Minibinder mutations against a bacterial Mrr domain protein

The binder covered a largely nonpolar surface made up of a helix, the neighbouring strands and the C-terminal tail of its target, a bacterial type IV restriction endonuclease Mrr domain-containing protein. All structures and binding effects described here came from computation, not experiment.

Target sequence: MRLLHGHRFDLSTEKHLQEDVESAFKKAGVTFEREKRISPKDILDFLIAGGVAVECKMRNKARKVDIFKQISRYAESPDVTAIVLASNIVMGLPSEINGKPVYAASLSRGWI

Starting binder sequence: SEEMYEEIRSLVQQGAEAIKKKDIKKLEETLKRFQEIEEEVEELIEEGLHEFNQIYIVVVAMIAPLATALRQLRAQ

Modelled complex:
């Protein structure tokens, strides 16, 4: 049963995921840009070498169709060559969007 | 897991160098090693060692640019 503050918890959890990913990238020596604006509407969580967008999503943050629309907009940007979705959401993703590869980094329950 | 991060740091540097030098063989070796680590980490996570989730994300994120660069170099 969802708690009264479930929505706020999910937002906090997604920020925690972003912080953990940032820490892991630094520890691994991955060069990245945080909160990269690629259009008036879109800000990437991470952009890493070669134009790879990494987007963090936690369940209860957004509907699956809205996530798909968001990463589809990312695929339209010339700044993006591939998309990695780091999430605990069970959803089907095509292997490519607009000719750009899409990878899923499916998180285990123990992360949260 | 510090030993695994040491290997990953080395592979990240190796991959960046291979792309710069257009060294297809080294890029293939680097990509293969990341893919092997991905499988090893998936097994560890399935066994309940959730501290490996962070490493899993890094590995998947690195496979993307390496695979893309390799495809581009092979197509010339």
């Amino acid at each position: 049963m969802r708690l009264l503050h479930g929505h706020r918890f999910d937002l906090s959890t997604e920020k925690h995921l972003q912080e953990d990913v940032e820490s892991a990238f630094k520890k691994a020596g991955v060069t990245f840009e945080r909160e990269k604006r690629i259009s008036p509407k879109d800000i990437l969580d991470f952009l890493i070498a070669g134009g790879v967008a990494v987007e963090c999503k936690m369940r209860n943050k957004a509907r699956k169709v809205d996530i798909f629309k968001q990463i589809s907009r990312y695929a339209e940007s010339p700044d993006v060559t591939a998309i990695v979705l780091a999430s605990n959401i069970v959803m089907g993703l095509p292997s490519e969007i607009n000719g750009k590869p899409v990878y899923a980094a499916s998180l285990s329950r123990g992360w949260i | 897991s510090e030993e695994m991060y040491e290997e990953i740091r080395s592979l990240v540097q190796q991959g960046a160098e291979a792309i710069k030098k257009k060294d297809i063989k080294k890029l293939e070796e680097t990509l293969k090693r990341f893919q092997e680590i991905e499988e090893e980490v998936e097994e560890l996570i399935e066994e309940g060692l959730h501290e490996f989730n962070q490493i899993y994300i890094v590995v998947v994120a690195m496979i993307a640019p390496l695979a893309t660069a390799l495809r581009q170099l092979r197509a010339q």

The 76-residue binder met the target through its first and third helices. Each design was made from, and compared with, the best sequence up to that point, called the parent sequence.

The first design had tryptophan in place of Tyr5, which lay against target Lys27 and Ala28, and isoleucine in place of Val60, which touched target Ala105. It was expected to bind more strongly than the starting sequence and became the parent. Both larger side chains kept those contacts, with Trp5 also reaching target Ala24 and Ile60 target Val84. Burying more nonpolar surface may have helped, though neither mutation was tried alone.

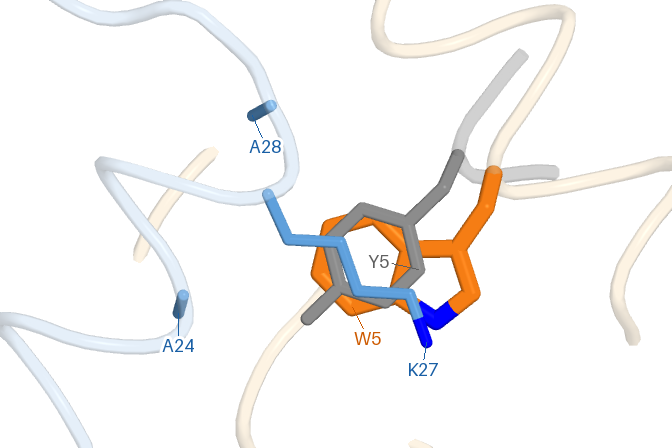
Tryptophan in place of Tyr5 near target Ala24, Lys27 and Ala28, with the old side chain gray, the new one orange and target residues blue. Here and below, any dashes link polar atoms that lie close in one sampled model; a bond that most other predictions lack is treated as absent in the text.

Next came serine in place of Asn53 and proline in place of Gln54. Asn53 had touched target Gly110 and Trp111, Gln54 had touched target Ala24, and each had hydrogen-bonded to the target backbone. The predicted effect on binding was neutral. Both new residues rested on target Trp111, and binder His50 gained a hydrogen bond to target Ser108, perhaps offsetting the two lost bonds.

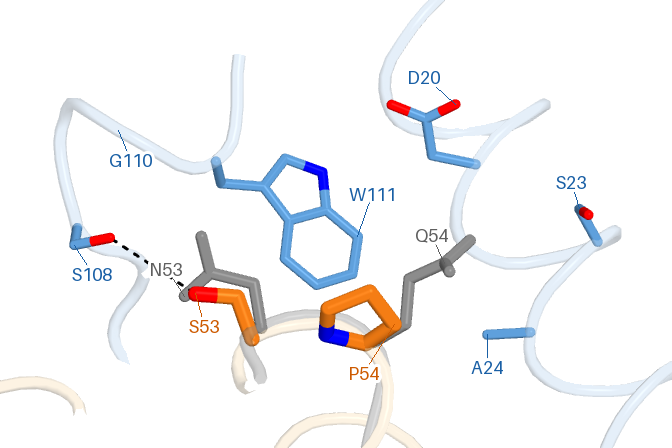
Serine in place of Asn53 and proline in place of Gln54, near target Asp20, Ala24 and Trp111.

Aspartate in place of Glu2 was paired with arginine in place of Glu42, where the old residues only grazed target Lys27 and Arg109, respectively. The modelled complex bound about as tightly as the parent's. Neither replacement made a lasting contact, suggesting that these peripheral positions contributed little.

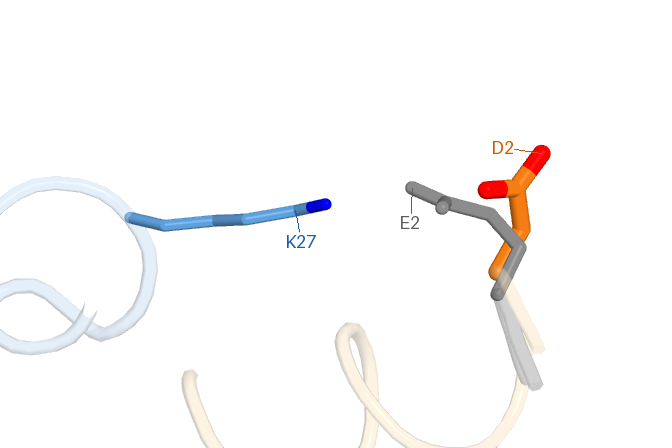
Aspartate in place of Glu2, near target Lys27.

Another design had tyrosine in place of Trp5, which covered target Ala24, Lys27 and Ala28, and glutamine in place of Asn53, which met target Gly110 and Trp111. It was expected to bind on par with the parent. Tyr5 covered the same residues, while Gln53 shifted to target Leu107 and hydrogen-bonded to Ser108. Similar chemistry apparently supplied equivalent contacts.

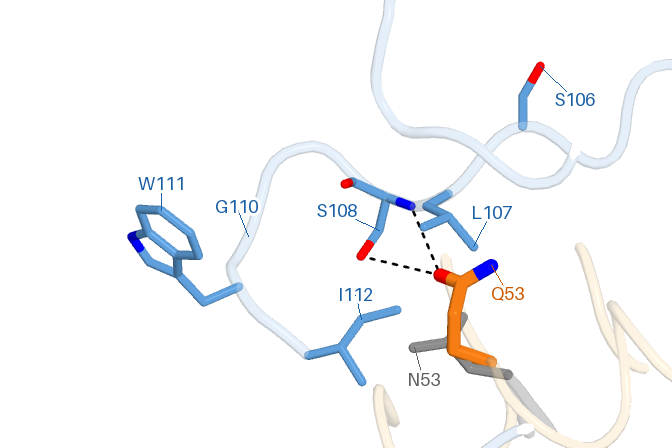
Glutamine in place of Asn53, near target Leu107, Ser108 and Trp111.

Tyrosine in place of Trp5, on that same helical patch, was then combined with proline in place of Ala67, which just brushed target Tyr103. The computed effect on binding was neutral. Both positions kept their contacts. Either aromatic ring thus seemed adequate at position 5, which hinted that Ile60 had mattered more in the first design.

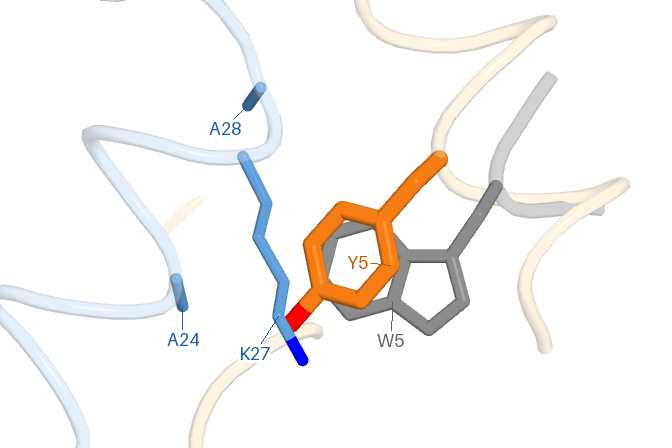
Tyrosine in place of Trp5, near target Ala24, Lys27 and Ala28.

One design combined arginine in place of Gln54, tyrosine in place of Ile60, histidine in place of Met62 and aspartate in place of Thr68. Gln54 had met target Asp20 and Ala24, and Ile60 target Val84 and Ala105, while the other two skimmed target Val30 and Ala82. The complex was predicted to bind far less tightly than the parent's. Arg54 formed a salt bridge with target Asp20, but Tyr60 left Val84, Asp68 found no partner, and binder Ala64 lost target Val52. A bulky ring and a new charge may have unsettled the helix on the strands.

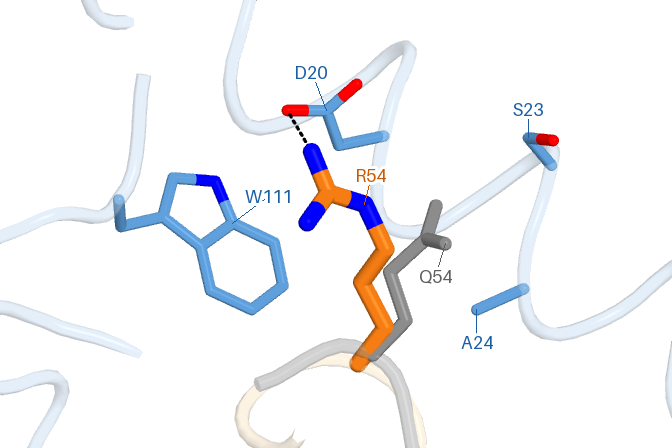
Arginine in place of Gln54, near target Asp20, Ala24 and Trp111.

The next had alanine in place of Glu42, tyrosine in place of His50, aspartate in place of Asn53 and tryptophan in place of Val58. The first three old residues lay along the target's tail, from Arg109 to Trp111, and Val58 sat on target Ala24, Phe25 and Ala28. Much weaker binding than the parent's was expected. No reliable binding arrangement emerged. Tryptophan was plausibly too large for the space against the target helix, though the other mutations could have contributed.

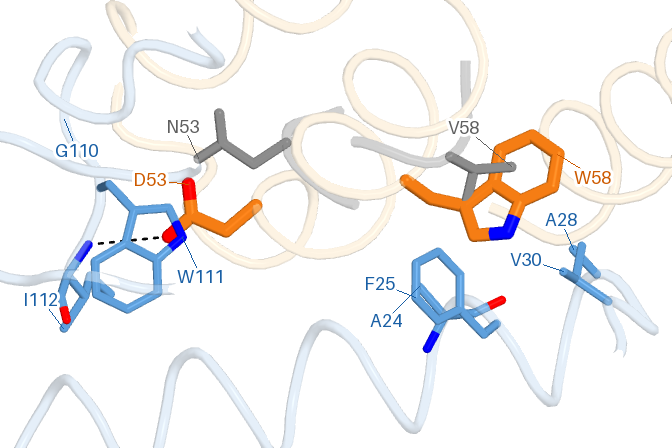
Tryptophan in place of Val58 and aspartate in place of Asn53, with target Phe25, Ala28 and Trp111.

Methionine in place of Gln54, a partner of target Asp20 and Ala24, came with arginine in place of Ala61, which faced target Phe25. The predicted effect on binding was strongly negative. The binder could not be placed with confidence. Arginine was the likelier cause, since it put a long, charged side chain into a tight nonpolar site.

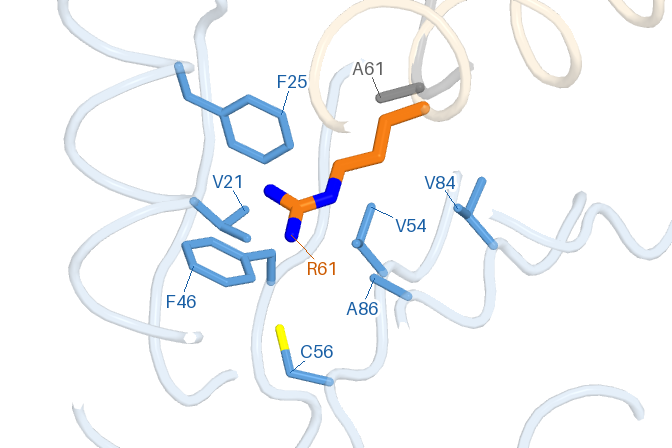
Arginine in place of Ala61, laid onto the earlier design's pose, near target Val21, Phe25 and Val54.

Glutamine in place of His50 and lysine in place of Asn53 altered two residues that touched target Gly110, the latter also Trp111. The modelled complex bound about as tightly as the parent's. Gln50 made no steady contact and Lys53 only grazed target Leu107, so the original tail contacts appeared dispensable.

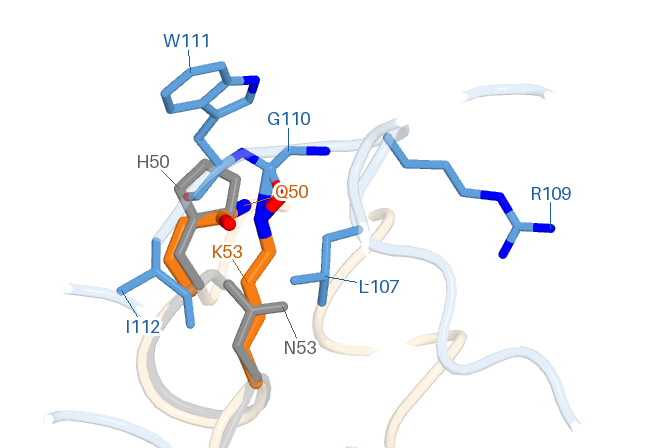
Glutamine in place of His50 and lysine in place of Asn53, near target Leu107, Gly110 and Trp111.

Methionine in place of Gln54, beside target Asp20 and Ala24, was next tried with threonine in place of Ile60, which lay on target Val84 and Ala105. Binding was expected to be on par with the parent's. Met54 spread over target Asp20, Val21 and Ala24, while the smaller Thr60 kept only Ala105, so a gain and a loss may have cancelled. Methionine's acceptance here further implicated Arg61 in the earlier loss.

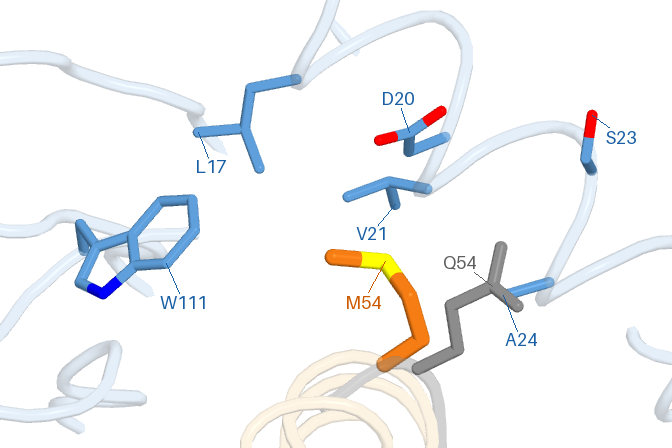
Methionine in place of Gln54, near target Asp20, Val21 and Ala24.

The following design had lysine in place of Tyr56, which rested on target Ala105, and valine in place of Thr68, which skimmed target Ala82. The computed effect on binding was positive, and this became the parent sequence. Lys56 hydrogen-bonded to the backbone of target Ser106, Val68 met target Pro101, and binder His50 and Asn53 both bonded to target Ser108. Lysine's reach and valine's nonpolar surface may each have helped secure the third helix.

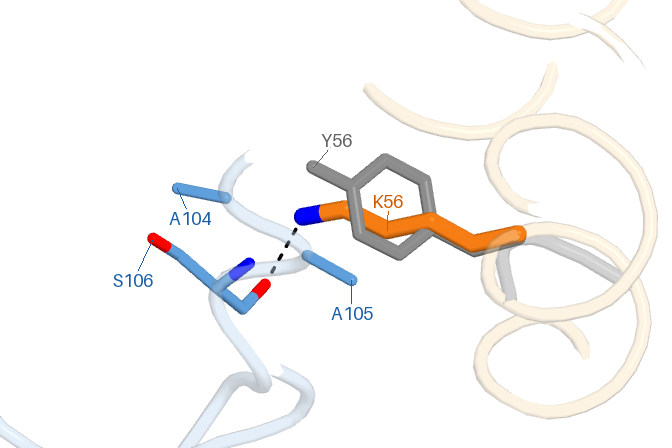
Lysine in place of Tyr56, near target Ala104, Ala105 and Ser106.

Asparagine in place of Ile45, barely in reach of target Ser108, accompanied tyrosine in place of Ala64, which sat on target Val52 and Tyr103. The complex was predicted to bind far less tightly than the parent's. Tyr64 lay against target Ala82 and Pro101 instead, and although the backbone of Asn45 bonded to target Ser108, binder His50 and Asn53 no longer did. The ring probably did not fit the alanine's space and shifted the helix.

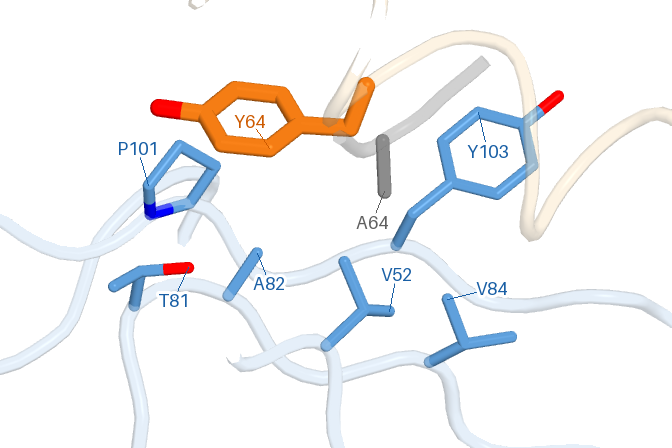
Tyrosine in place of Ala64, near target Val52, Ala82, Pro101 and Tyr103.

Lysine in place of Asn53, which met target Ser108 and Trp111, was then paired with phenylalanine in place of Val68, which touched target Pro101. Much weaker binding than the parent's was expected. Lys53 kept Trp111 but lost the Ser108 hydrogen bond, as did binder His50, and Phe68 moved to target Thr81. Since Lys53 had been tolerated in an earlier parent, phenylalanine's bulk was the stronger suspect.

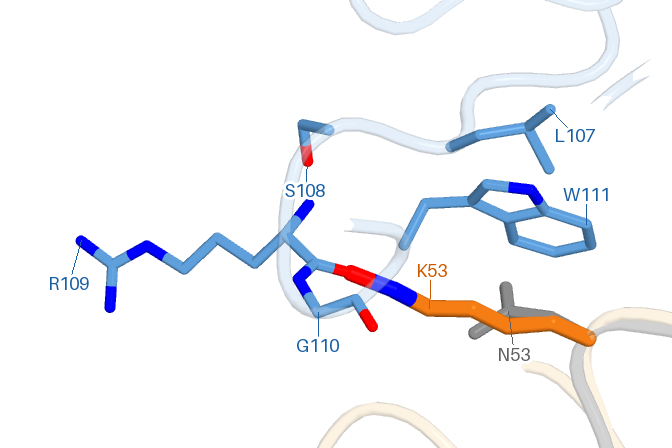
Lysine in place of Asn53, near target Ser108 and Trp111.

A further design had tyrosine in place of Trp5, lysine in place of Glu43, serine in place of Lys56 and leucine in place of Ile60. Trp5 had covered target Ala24, Lys27 and Ala28, Glu43 had no stable partner, Lys56 had bonded to target Ser106, and Ile60 had touched target Ala105. The predicted effect on binding was strongly negative. Tyr5 lost Ala24, Lys43 and Ser56 made no steady contact, and Leu60 stayed on Ala105. With Tyr5 tolerated before, the lost Lys56 bond or leucine's different branching seemed likelier causes.

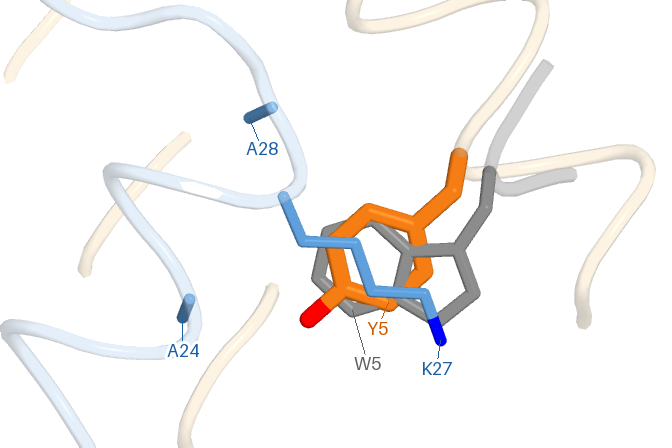
Tyrosine in place of Trp5, near target Ala24, Lys27 and Ala28.

Then came glutamate in place of Arg9, serine in place of Asn53, leucine in place of Val58 and aspartate in place of Pro65. Arg9 and Asn53 had hydrogen-bonded to target Lys27 and Ser108, Val58 had sat on target Ala24, Phe25 and Ala28, and Pro65 on target Val52. The modelled complex bound about as tightly as the parent's. Both hydrogen bonds disappeared, but Leu58 and Asp65 kept their predecessors' contacts, and binder Ile57 and Ile60 reached target Ala86 and Val84. Nonpolar packing may have compensated.

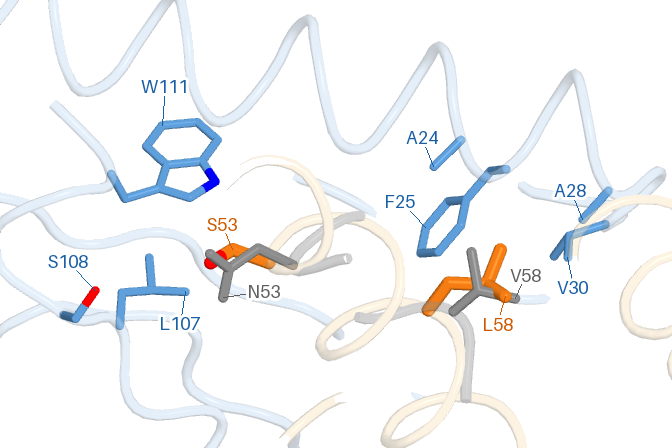
Leucine in place of Val58 and serine in place of Asn53, with target Phe25, Ala28 and Trp111.

Arginine in place of Ile60, on target Ala105, was combined with aspartate in place of Arg71, which formed a salt bridge with target Glu96. The variant was expected to bind much more weakly than the parent. Arg60 stayed on Ala105 and bonded to the backbone of target Ala104, while Asp71 had no partner. Putting charge on a nonpolar strand and reversing the charge near Glu96 could both have been costly.

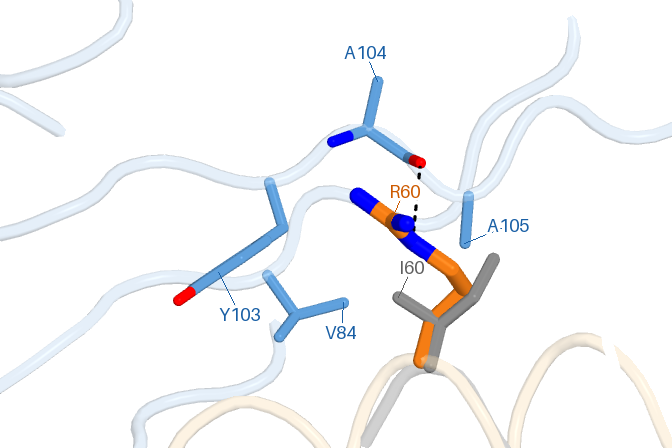
Arginine in place of Ile60, near target Val84, Tyr103, Ala104 and Ala105.

Another design carried tyrosine in place of Arg9, arginine in place of His50, isoleucine in place of Ala64 and tyrosine in place of Arg71. Arg9, His50 and Arg71 had made polar bonds to target Lys27, Ser108 and Glu96, and Ala64 had sat on target Val52 and Tyr103. The computed effect on binding was strongly negative. Those three bonds vanished, though Arg50 found the backbone of target Gly110 and Ile64 kept the alanine's partners. Crowding at position 64 or losing Arg71 would each fit earlier results.

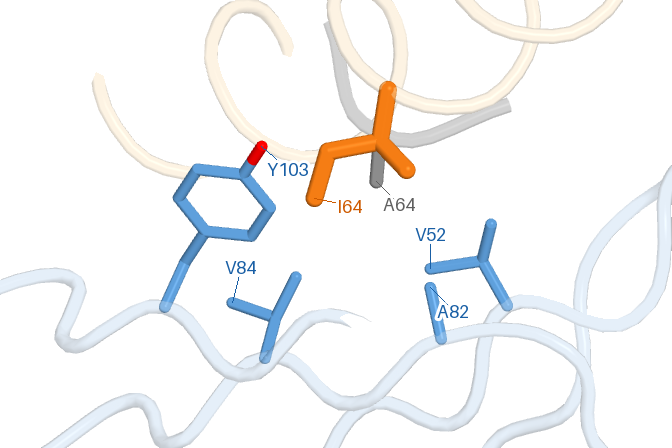
Isoleucine in place of Ala64, near target Val52, Val84 and Tyr103.

Next were threonine in place of Arg9, methionine in place of Gln54, valine in place of Ile57 and threonine in place of Pro65. Arg9 and Gln54 had bonded to the target backbone at Lys27 and Asp20, Ile57 had touched target Val21, Phe25 and Leu107, and Pro65 target Val52. The complex was predicted to bind more tightly than the parent's, and this design became the parent. Thr9 kept the Lys27 bond, Met54 spanned target Asp20, Val21, Ala24 and Trp111, Val57 met target Val21 and Ala86, and Thr65 met target Ala49. The smaller valine may have let the helix settle closer, though no mutation could be credited alone.

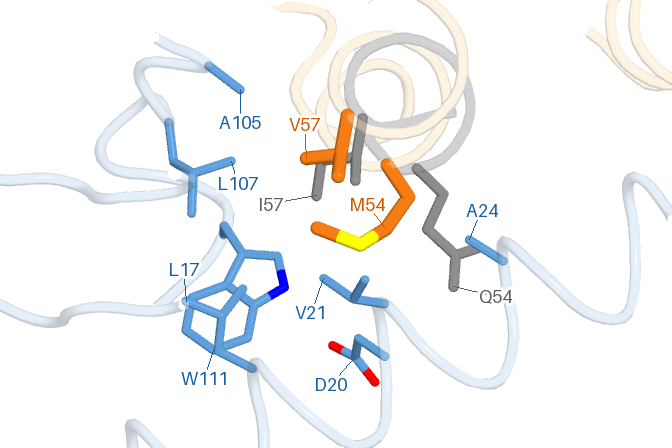
Methionine in place of Gln54 and valine in place of Ile57, near target Val21, Ala24, Leu107 and Trp111.

A design followed with glutamine in place of Ile45, lysine in place of Ala61, isoleucine in place of Thr65 and leucine in place of Gln72. Ala61 and Thr65 had rested on target Phe25 and Ala49, while Ile45 and Gln72 only brushed target Ser108 and Thr81. Much weaker binding than the parent's was expected. No dependable arrangement was found, and as with arginine, a long charged residue at position 61 was the probable cause.

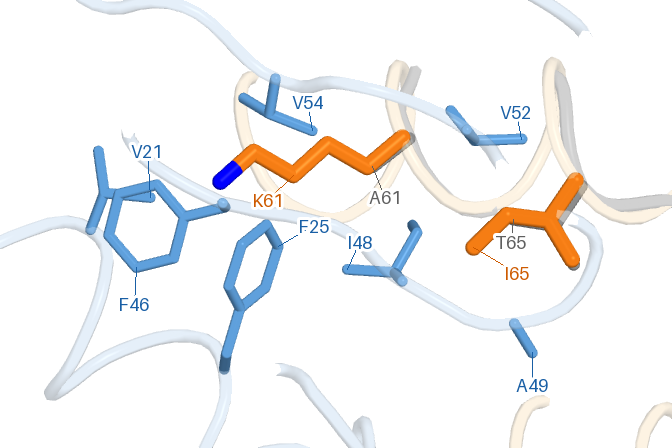
Lysine in place of Ala61 and isoleucine in place of Thr65, laid onto the earlier design's pose, near target Phe25, Ala49 and Val52.

The best design overall carried Trp5, Thr9, Met54, Lys56, Val57, Ile60, Thr65 and Val68. Its interface was modelled with confidence, and its predicted binding was far stronger than the starting binder's.

Final binder sequence: SEEMWEEITSLVQQGAEAIKKKDIKKLEETLKRFQEIEEEVEELIEEGLHEFNMIKVVVIAMIATLAVALRQLRAQ

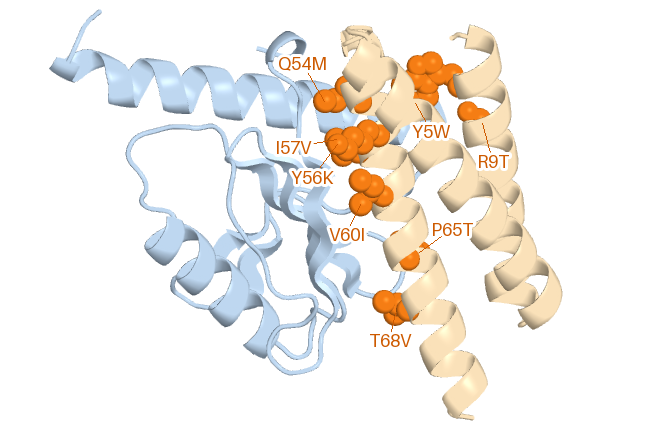
The final complex, with the target pale blue, the binder pale orange and side chains that differ from the start as orange spheres.

The predictions favored a closely seated third helix with compact side chains facing the target. This meant alanine at binder positions 61 and 64, against target Phe25, Val52 and Tyr103, modest aliphatic residues at 57 and 58, a beta-branched residue such as isoleucine at 60, and valine at 68. Around this core they favored an aromatic ring at 5, methionine at 54, lysine at 56 reaching the backbone of target Ser106, and retaining arginine at 71. Binder positions 2, 9, 53 and 65 were more forgiving. With the caveat that mutations always came in groups, the predictions argued against long charged residues at 60 or 61, anything larger than alanine at 64, and aromatic rings at 58, 60 or 68.